Interviewer: The target is the cytoskeleton protein RodZ-like C-terminal domain-containing protein from Meiothermus, possibly a single domain of it.

Target sequence: MLRFEGTSWLRVTDGRTGRTLFEGTVGPGTQQSYPLPVNVRVGNAGAVRAILNGRDLGIMGSPGQVVNRRFE

Starting minibinder: GHSYRLHVAGPGILLLEGELNGKRFYANVREKGILDIEVNGEEKIFDNLPSDVVSKVRELIEEVKSAKDLEAIKEELAEKLKEILADYIEEALQ

Modelled complex:
Amino acid sequence: MLRFEGTSWLRVTDGRTGRTLFEGTVGPGTQQSYPLPVNVRVGNAGAVRAILNGRDLGIMGSPGQVVNRRFE
Amino acid sequence: GHSYRLHVAGPGILLLEGELNGKRFYANVREKGILDIEVNGEEKIFDNLPSDVVSKVRELIEEVKSAKDLEAIKEELAEKLKEILADYIEEALQ
Repeated sequence: MLRFEGTSWLRVTDGRTGRTLFEGTVGPGTQQSYPLPVNVRVGNAGAVRAILNGRDLGIMGSPGQVVNRRFE
Repeated sequence: GHSYRLHVAGPGILLLEGELNGKRFYANVREKGILDIEVNGEEKIFDNLPSDVVSKVRELIEEVKSAKDLEAIKEELAEKLKEILADYIEEALQ
């Protein structure tokens, strides 16, 4: 699950097929969940929190940082 | 047209993505004058951009904010941003 604490661009791709599941700019207060595995790319990593199977993995990176991360 | 795509990455942040010399890049530029370029998982940060570059970036950010139909002009804005950042993108790809 991704929790947006601020605005960030997001691209989610299926980790098996590479198919784009979502692409767009997402605002604060939004939560999105995807079946695993996925690759997640964010354009403002300091605004995005990752929760994996109920465990809070924390903020994905620094403000303005592009981060690409696989969750499986 | 070019294969560059522009996204609104966050408040005052533009993301330019593309391919140059067979390499994918992601370039985040902030209105505060910080440019973060990622190539193959490696980051290069330019945190002392010239004031004329910062001014051009701020103008583009204002065009994005004021656009009635951003999707209609994104390709044009992507080309403008690429021209502003070209030297930095080429340096990051080296």

Designer: Every structure and every verdict on binding here comes from computation, not measurement.

Interviewer: Round 1 edits the binder with N28D and I45T. What happens?

Designer: The modelled interface deteriorates. N28, on the binder's third strand, hydrogen bonds to the backbone of target G43 and G64 and rests against V66, while binder I45 has no steady contact. The variant cannot be placed reliably. Aspartate lacks asparagine's hydrogen-bond donor and may bury a charge, though I45T could contribute. The start remains the reference.

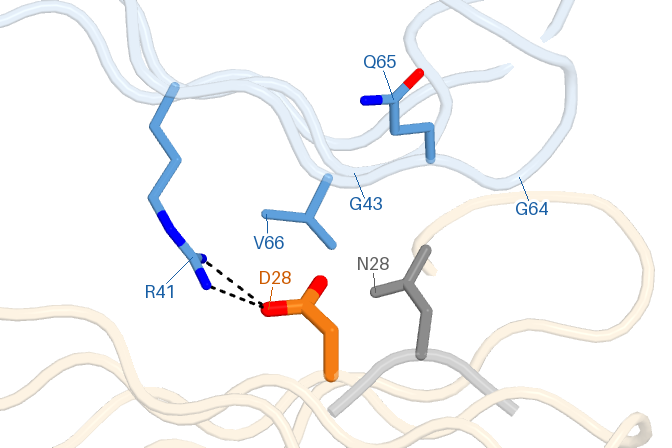
N28D near target G43, G64 and V66, with the old side chain gray, the new one orange and target residues blue. These views use one predicted model apiece and draw its polar contacts as dashes; the discussion ignores those that don't recur across predictions.

Interviewer: Round 2 tries D36N and I45V.

Designer: The prediction is essentially unchanged, so neither is kept. On the fourth strand, D36 grazes target Q65 and V66, and N36 only grazes G64. Position 45 stays out of contact, and binder E43 loses its hydrogen bond to target Q65.

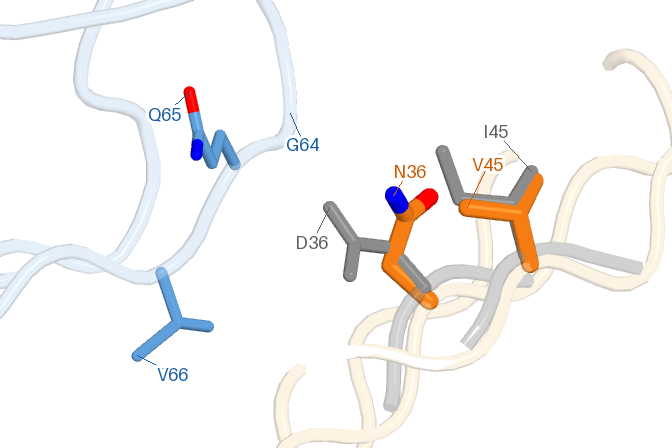
D36N and I45V, with target G64, Q65 and V66.

Interviewer: What about N28K with E43I in round 3?

Designer: The predicted effect is strongly negative, with no dependable binding arrangement. Both original side chains form hydrogen bonds, N28 to the target backbone and fifth-strand E43 to target Q65. Isoleucine cannot do that, and lysine may be too long and charged for the space at 28.

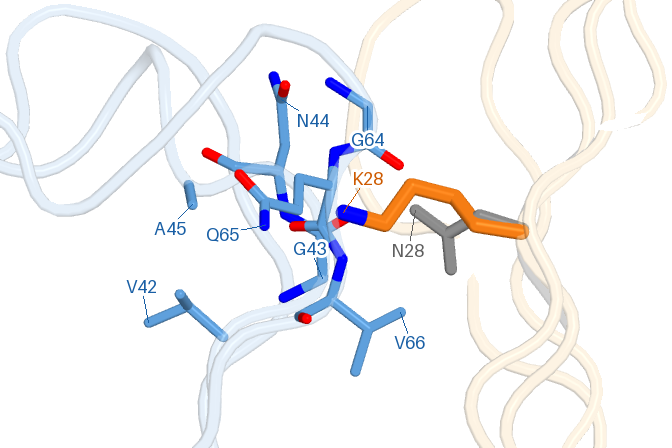
N28K overlaid on the earlier pose, near target G43, G64 and V66.

Interviewer: Round 4 combines N28A, D36N, G41D and I84V.

Designer: The modelled interface improves, and this becomes the reference. A28 gives up the hydrogen bonds and lightly touches target G43, G64 and V66. N36 now lies against target G64 and Q65, and binder E38 gains contact with V66. The binder's loop residue D41 brushes target N68, while V84, in the second helix, makes no contact. A smaller residue at 28 may let the surfaces settle closer, but no edit can be credited alone.

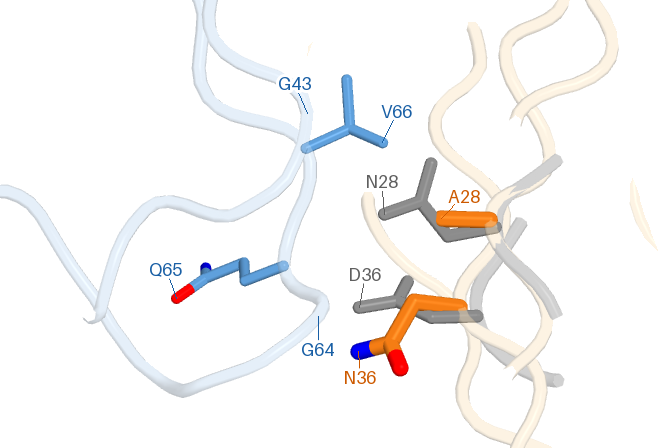
N28A and D36N beside target G43, G64, Q65 and V66.

Interviewer: Round 5 brings G10A, Y26Q, E38D and E43D.

Designer: Here the modelled interface deteriorates sharply, and the binder's position becomes uncertain. In the reference, Y26 leans on target R41 and V66, E38 forms a salt bridge with that arginine, and E43 bonds to Q65. Glutamine removes the ring, and the shorter acids may fall short of their partners. Alanine may also crowd binder G10's spot near target T7 and N44.

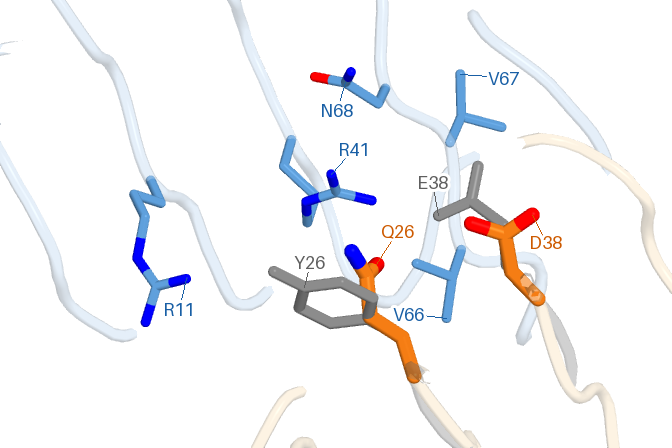
Y26Q and E38D overlaid on the earlier pose, near target R11, R41 and V66.

Interviewer: And R5Y, H7I, G10L and I13T in round 6?

Designer: A large negative effect is predicted, and no trustworthy complex emerges. On the binder's first strand, R5 pairs with target E23, and H7 both hydrogen bonds to target W9 and lies against it. On the second, I13 covers target N44. The edits remove a charge, a polar ring and some nonpolar surface while adding bulk at 10. Any of these could matter.

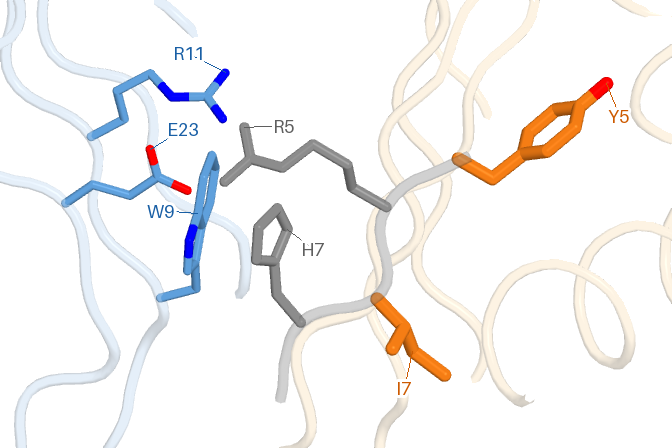
H7I and R5Y overlaid on the earlier pose, with target W9, R11 and E23.

Interviewer: Round 7 has A9I, L15S, E17K and Y26H.

Designer: The modelled interface deteriorates greatly, leaving the docking unresolved. Binder A9 makes a backbone-to-backbone hydrogen bond with target W9 and sits against G43, where isoleucine may not fit. Serine removes L15's nonpolar contact with that tryptophan. E17K turns a salt bridge with target R11 into likely repulsion, and histidine offers target R41 a smaller ring.

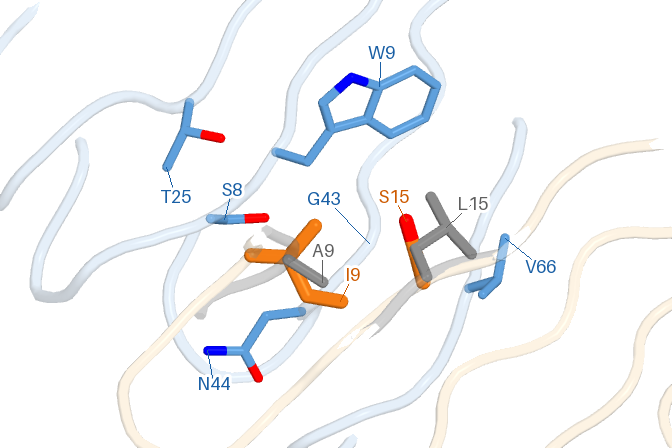
A9I and L15S overlaid on the earlier pose, near target W9, G43 and V66.

Interviewer: How do V8L, E17S, N36T and E43K fare in round 8?

Designer: Their predicted effect is heavily negative, without a reliable placement. Binder V8 bonds to target T25 through its backbone, which leucine could also do. The likelier costs are losing E17's salt bridge to target R11 and disturbing the contacts of binder N36 and E43 around target Q65.

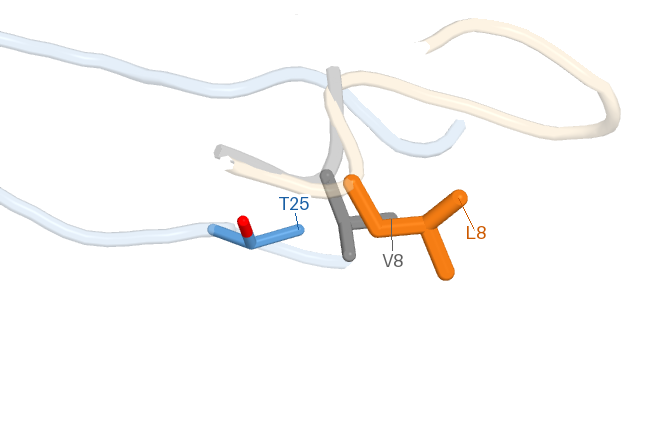
V8L beside target T25.

Interviewer: Round 9 pairs G10S with L15I.

Designer: The modelled interface deteriorates badly, and the binder finds no clear seat. Both edits look mild, but glycine allows tight approaches and backbone angles that serine may not. Isoleucine branches nearer the backbone than leucine and may meet target W9 poorly. Every replacement of binder G10 so far accompanies a large loss, though always with other edits.

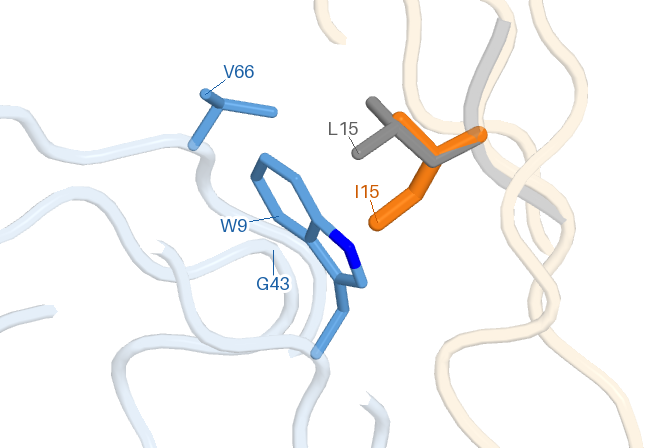
L15I overlaid on the earlier pose, with target W9, G43 and V66.

Interviewer: Round 10 tests H2P and E43N.

Designer: The predicted effect is positive, and both enter the reference. Loop position 2 has no steady target contact either way. N43 trades glutamate's bond to target Q65 for one to the backbone of V66. Binder N36 also gains a hydrogen bond to target G64's backbone, and binder D41 gains one to N68. The benefit may come from this whole edge fitting better.

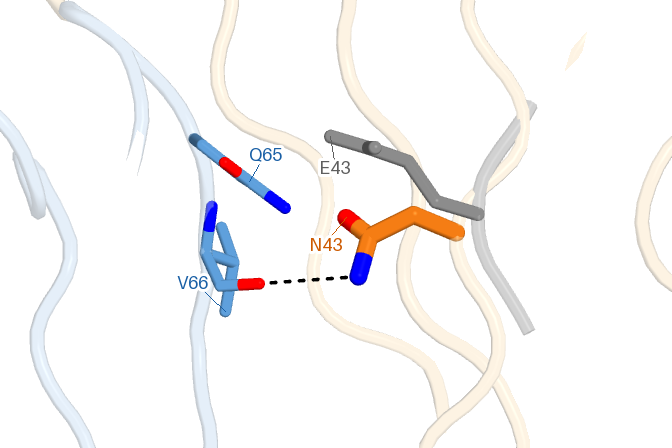
E43N with target Q65 and V66.

Interviewer: In round 11, I13Y, E17Q, D41H and N43L?

Designer: The modelled interface deteriorates severely, and the arrangement is too uncertain to read. Tyrosine may be too large where I13 meets target N44. Glutamine cancels the charge facing target R11, histidine alters the partner of target N68, and leucine's side chain cannot hydrogen bond to V66. Their shares can't be separated.

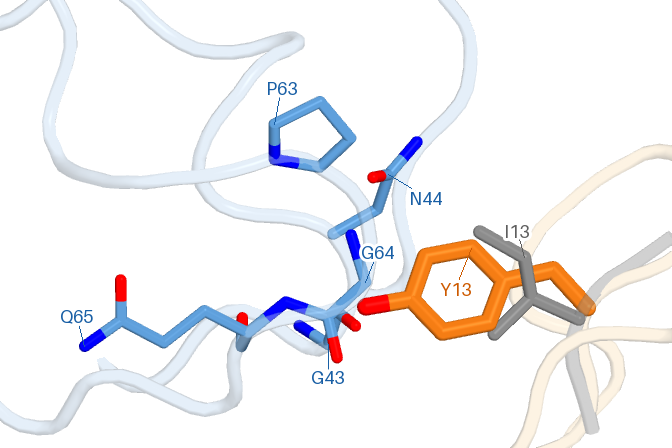
I13Y overlaid on the earlier pose, near target G43, N44 and P63.

Interviewer: Round 12 makes G12N and R30M.

Designer: The modelled interface improves, giving a new reference. Third-strand R30, which bonded to target P63's backbone at the start, by now only skims P63 and G64. Methionine settles against both, and a flexible nonpolar chain plausibly suits a proline ring and a bare glycine. N12, in a binder loop, makes no steady contact, but could affect the loop's shape.

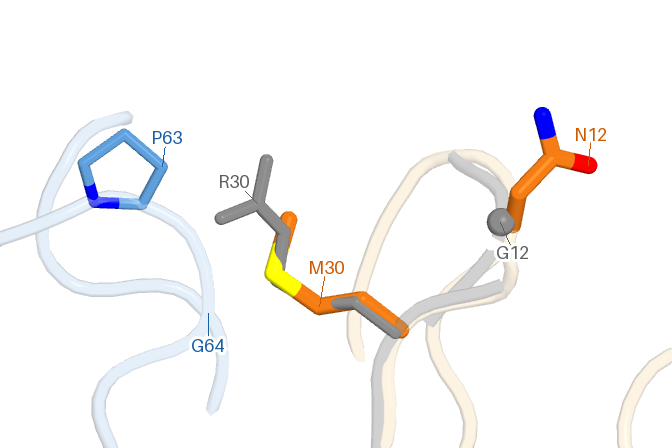
R30M and G12N, with target P63 and G64.

Interviewer: Next is round 13, with L15K and Y26F.

Designer: The predicted effect is steeply negative, and no credible complex forms. Lysine puts a charge where leucine covers target W9. Phenylalanine keeps the ring at 26 but lacks the hydroxyl, and Y26 now hydrogen bonds to target R11. This pair alone can't show which matters more.

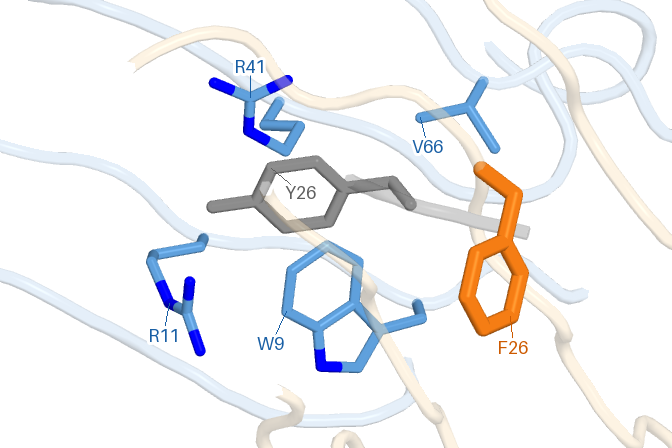
Y26F overlaid on the earlier pose, with target W9, R11, R41 and V66.

Interviewer: Round 14 introduces R5V, I13T, Y26D and N43L.

Designer: Again the modelled interface deteriorates markedly, with the binder's location in doubt. The edits remove the salt bridge to target E23, shrink the cover over N44 and take away the ring against R41 and V66. Aspartate might attract an arginine, but offers little surface. Binder N43 makes only glancing contact in this reference, so it seems the lesser loss.

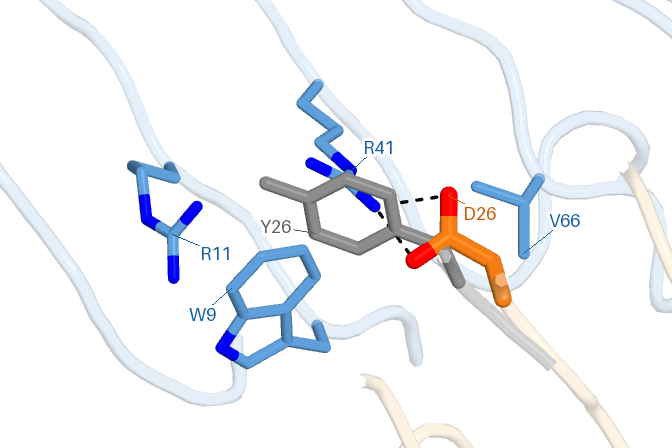
Y26D among target W9, R11, R41 and V66.

Interviewer: What do N36D and N43E do in round 15?

Designer: They have a large negative predicted effect. D36 loses asparagine's hydrogen bond to target G64's backbone and only grazes G64, Q65 and V66. E43 recovers its bond to Q65, without making up the difference. Both acids were present at the start, but this reference may depend on a donor at 36, or tolerate them poorly near binder E38 and D41.

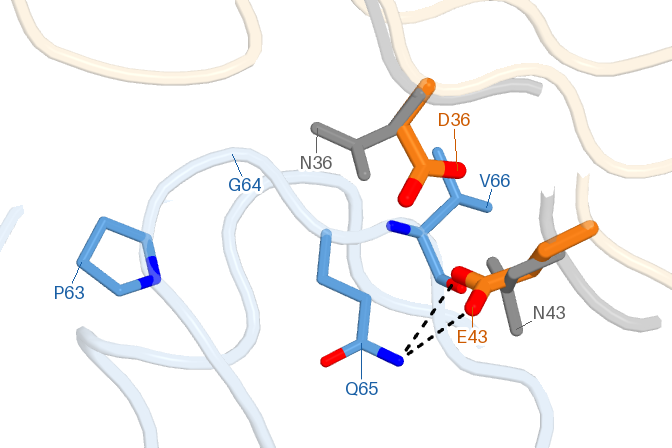
N36D and N43E beside target P63 through V66.

Interviewer: Round 16 puts Y26F with N43G.

Designer: The predicted effect is neutral, and the reference stays. F26 still rests on target R41 and V66 without the bond to R11, G43 of the binder makes no steady contact, and binder R24 comes near the like-charged target R11. The hydroxyl and the side chain at 43 both appear dispensable, which points to L15K as the main cost in round 13.

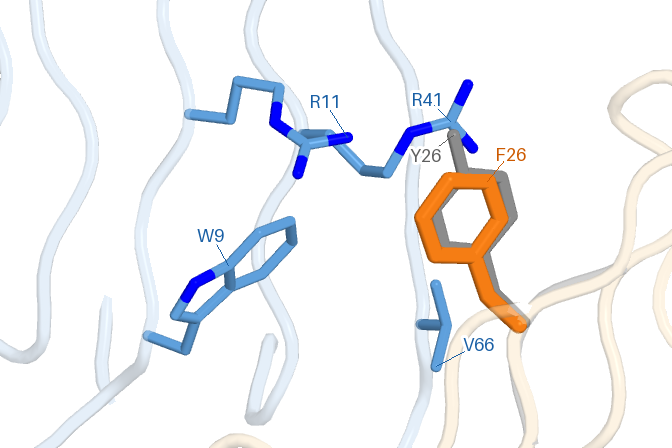
Y26F with target W9, R11, R41 and V66.

Interviewer: And round 17, V8T with M30V?

Designer: The modelled interface deteriorates substantially. T8 keeps the backbone bond to target T25 and adds another hydrogen bond to it. V30, however, loses methionine's contact with target P63 and only brushes G64. Valine's short reach is a plausible cause, though threonine could carry a cost the contacts don't show.

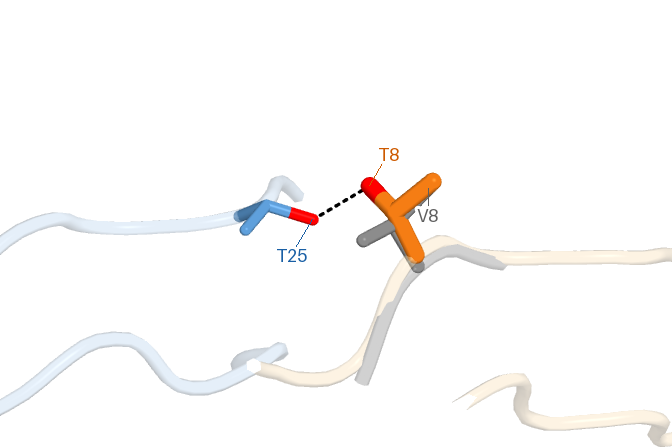
V8T next to target T25.

Interviewer: Round 18 tries M30Y and N36S.

Designer: The predicted effect is decidedly negative, by a wide margin. Y30 has no steady target contact. S36 still meets target Q65 but bonds to the backbone of V66 instead of G64, and binder N43 also bonds to V66. Those new bonds apparently don't replace the hold on target P63 and G64.

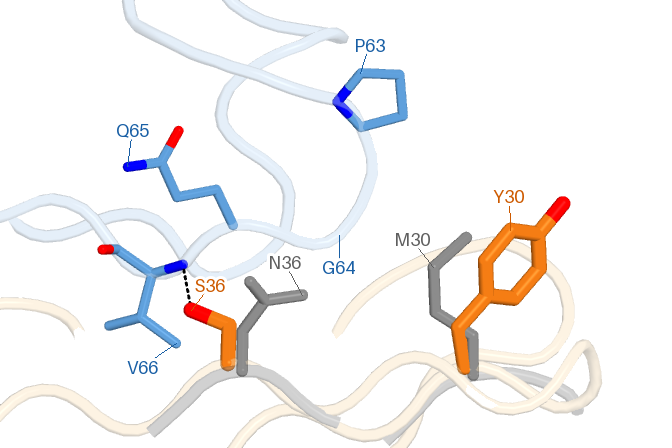
N36S and M30Y, with target P63 through V66.

Interviewer: Which design comes out best overall?

Designer: The one from round 12, carrying H2P, G12N, N28A, R30M, D36N, G41D, E43N and I84V. Its modelled interface is confident and far better than the start's.

Final sequence: GPSYRLHVAGPNILLLEGELNGKRFYAAVMEKGILNIEVNDENKIFDNLPSDVVSKVRELIEEVKSAKDLEAIKEELAEKLKEVLADYIEEALQ

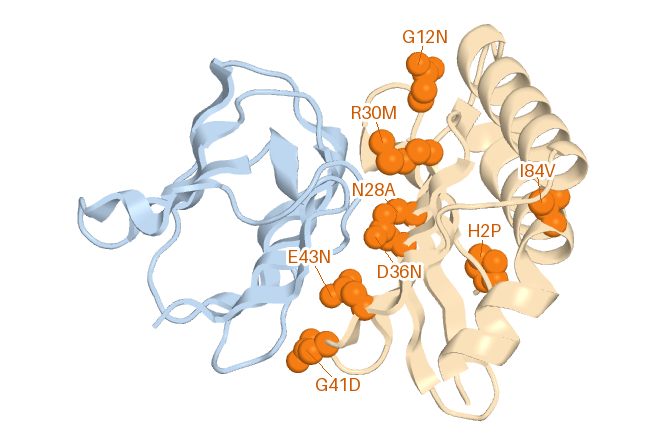
The whole final complex, with the target pale blue, the binder pale orange and side chains that differ from the start as orange spheres.

Interviewer: So what does this target want from a binder?

Designer: The predictions favor a strand laid along the target, with binder V8 and A9 making backbone hydrogen bonds to T25 and W9. Around target W9 they favor histidine at binder 7 and leucine at 15, with a small residue at 9 and glycine at 10. Binder P11 and I13 cover target T7 and N44. Opposite charges match up: binder R5 with target E23, E17 with R11, and E38 with R41. Position 26 appears to need an aromatic ring, either tyrosine or phenylalanine.

Along target P63 to N68, they favor alanine at binder 28, methionine at 30, asparagine at 36 and aspartate at 41, while 43 can be small and uncharged.

They disfavor charge at 15 or 28, any side chain at 10, loss of the salt bridges, and replacements at 30 or 36 that release target P63 and G64. Because every round combines edits, these preferences are inferences, and an extra hydrogen bond alone does not guarantee a better prediction.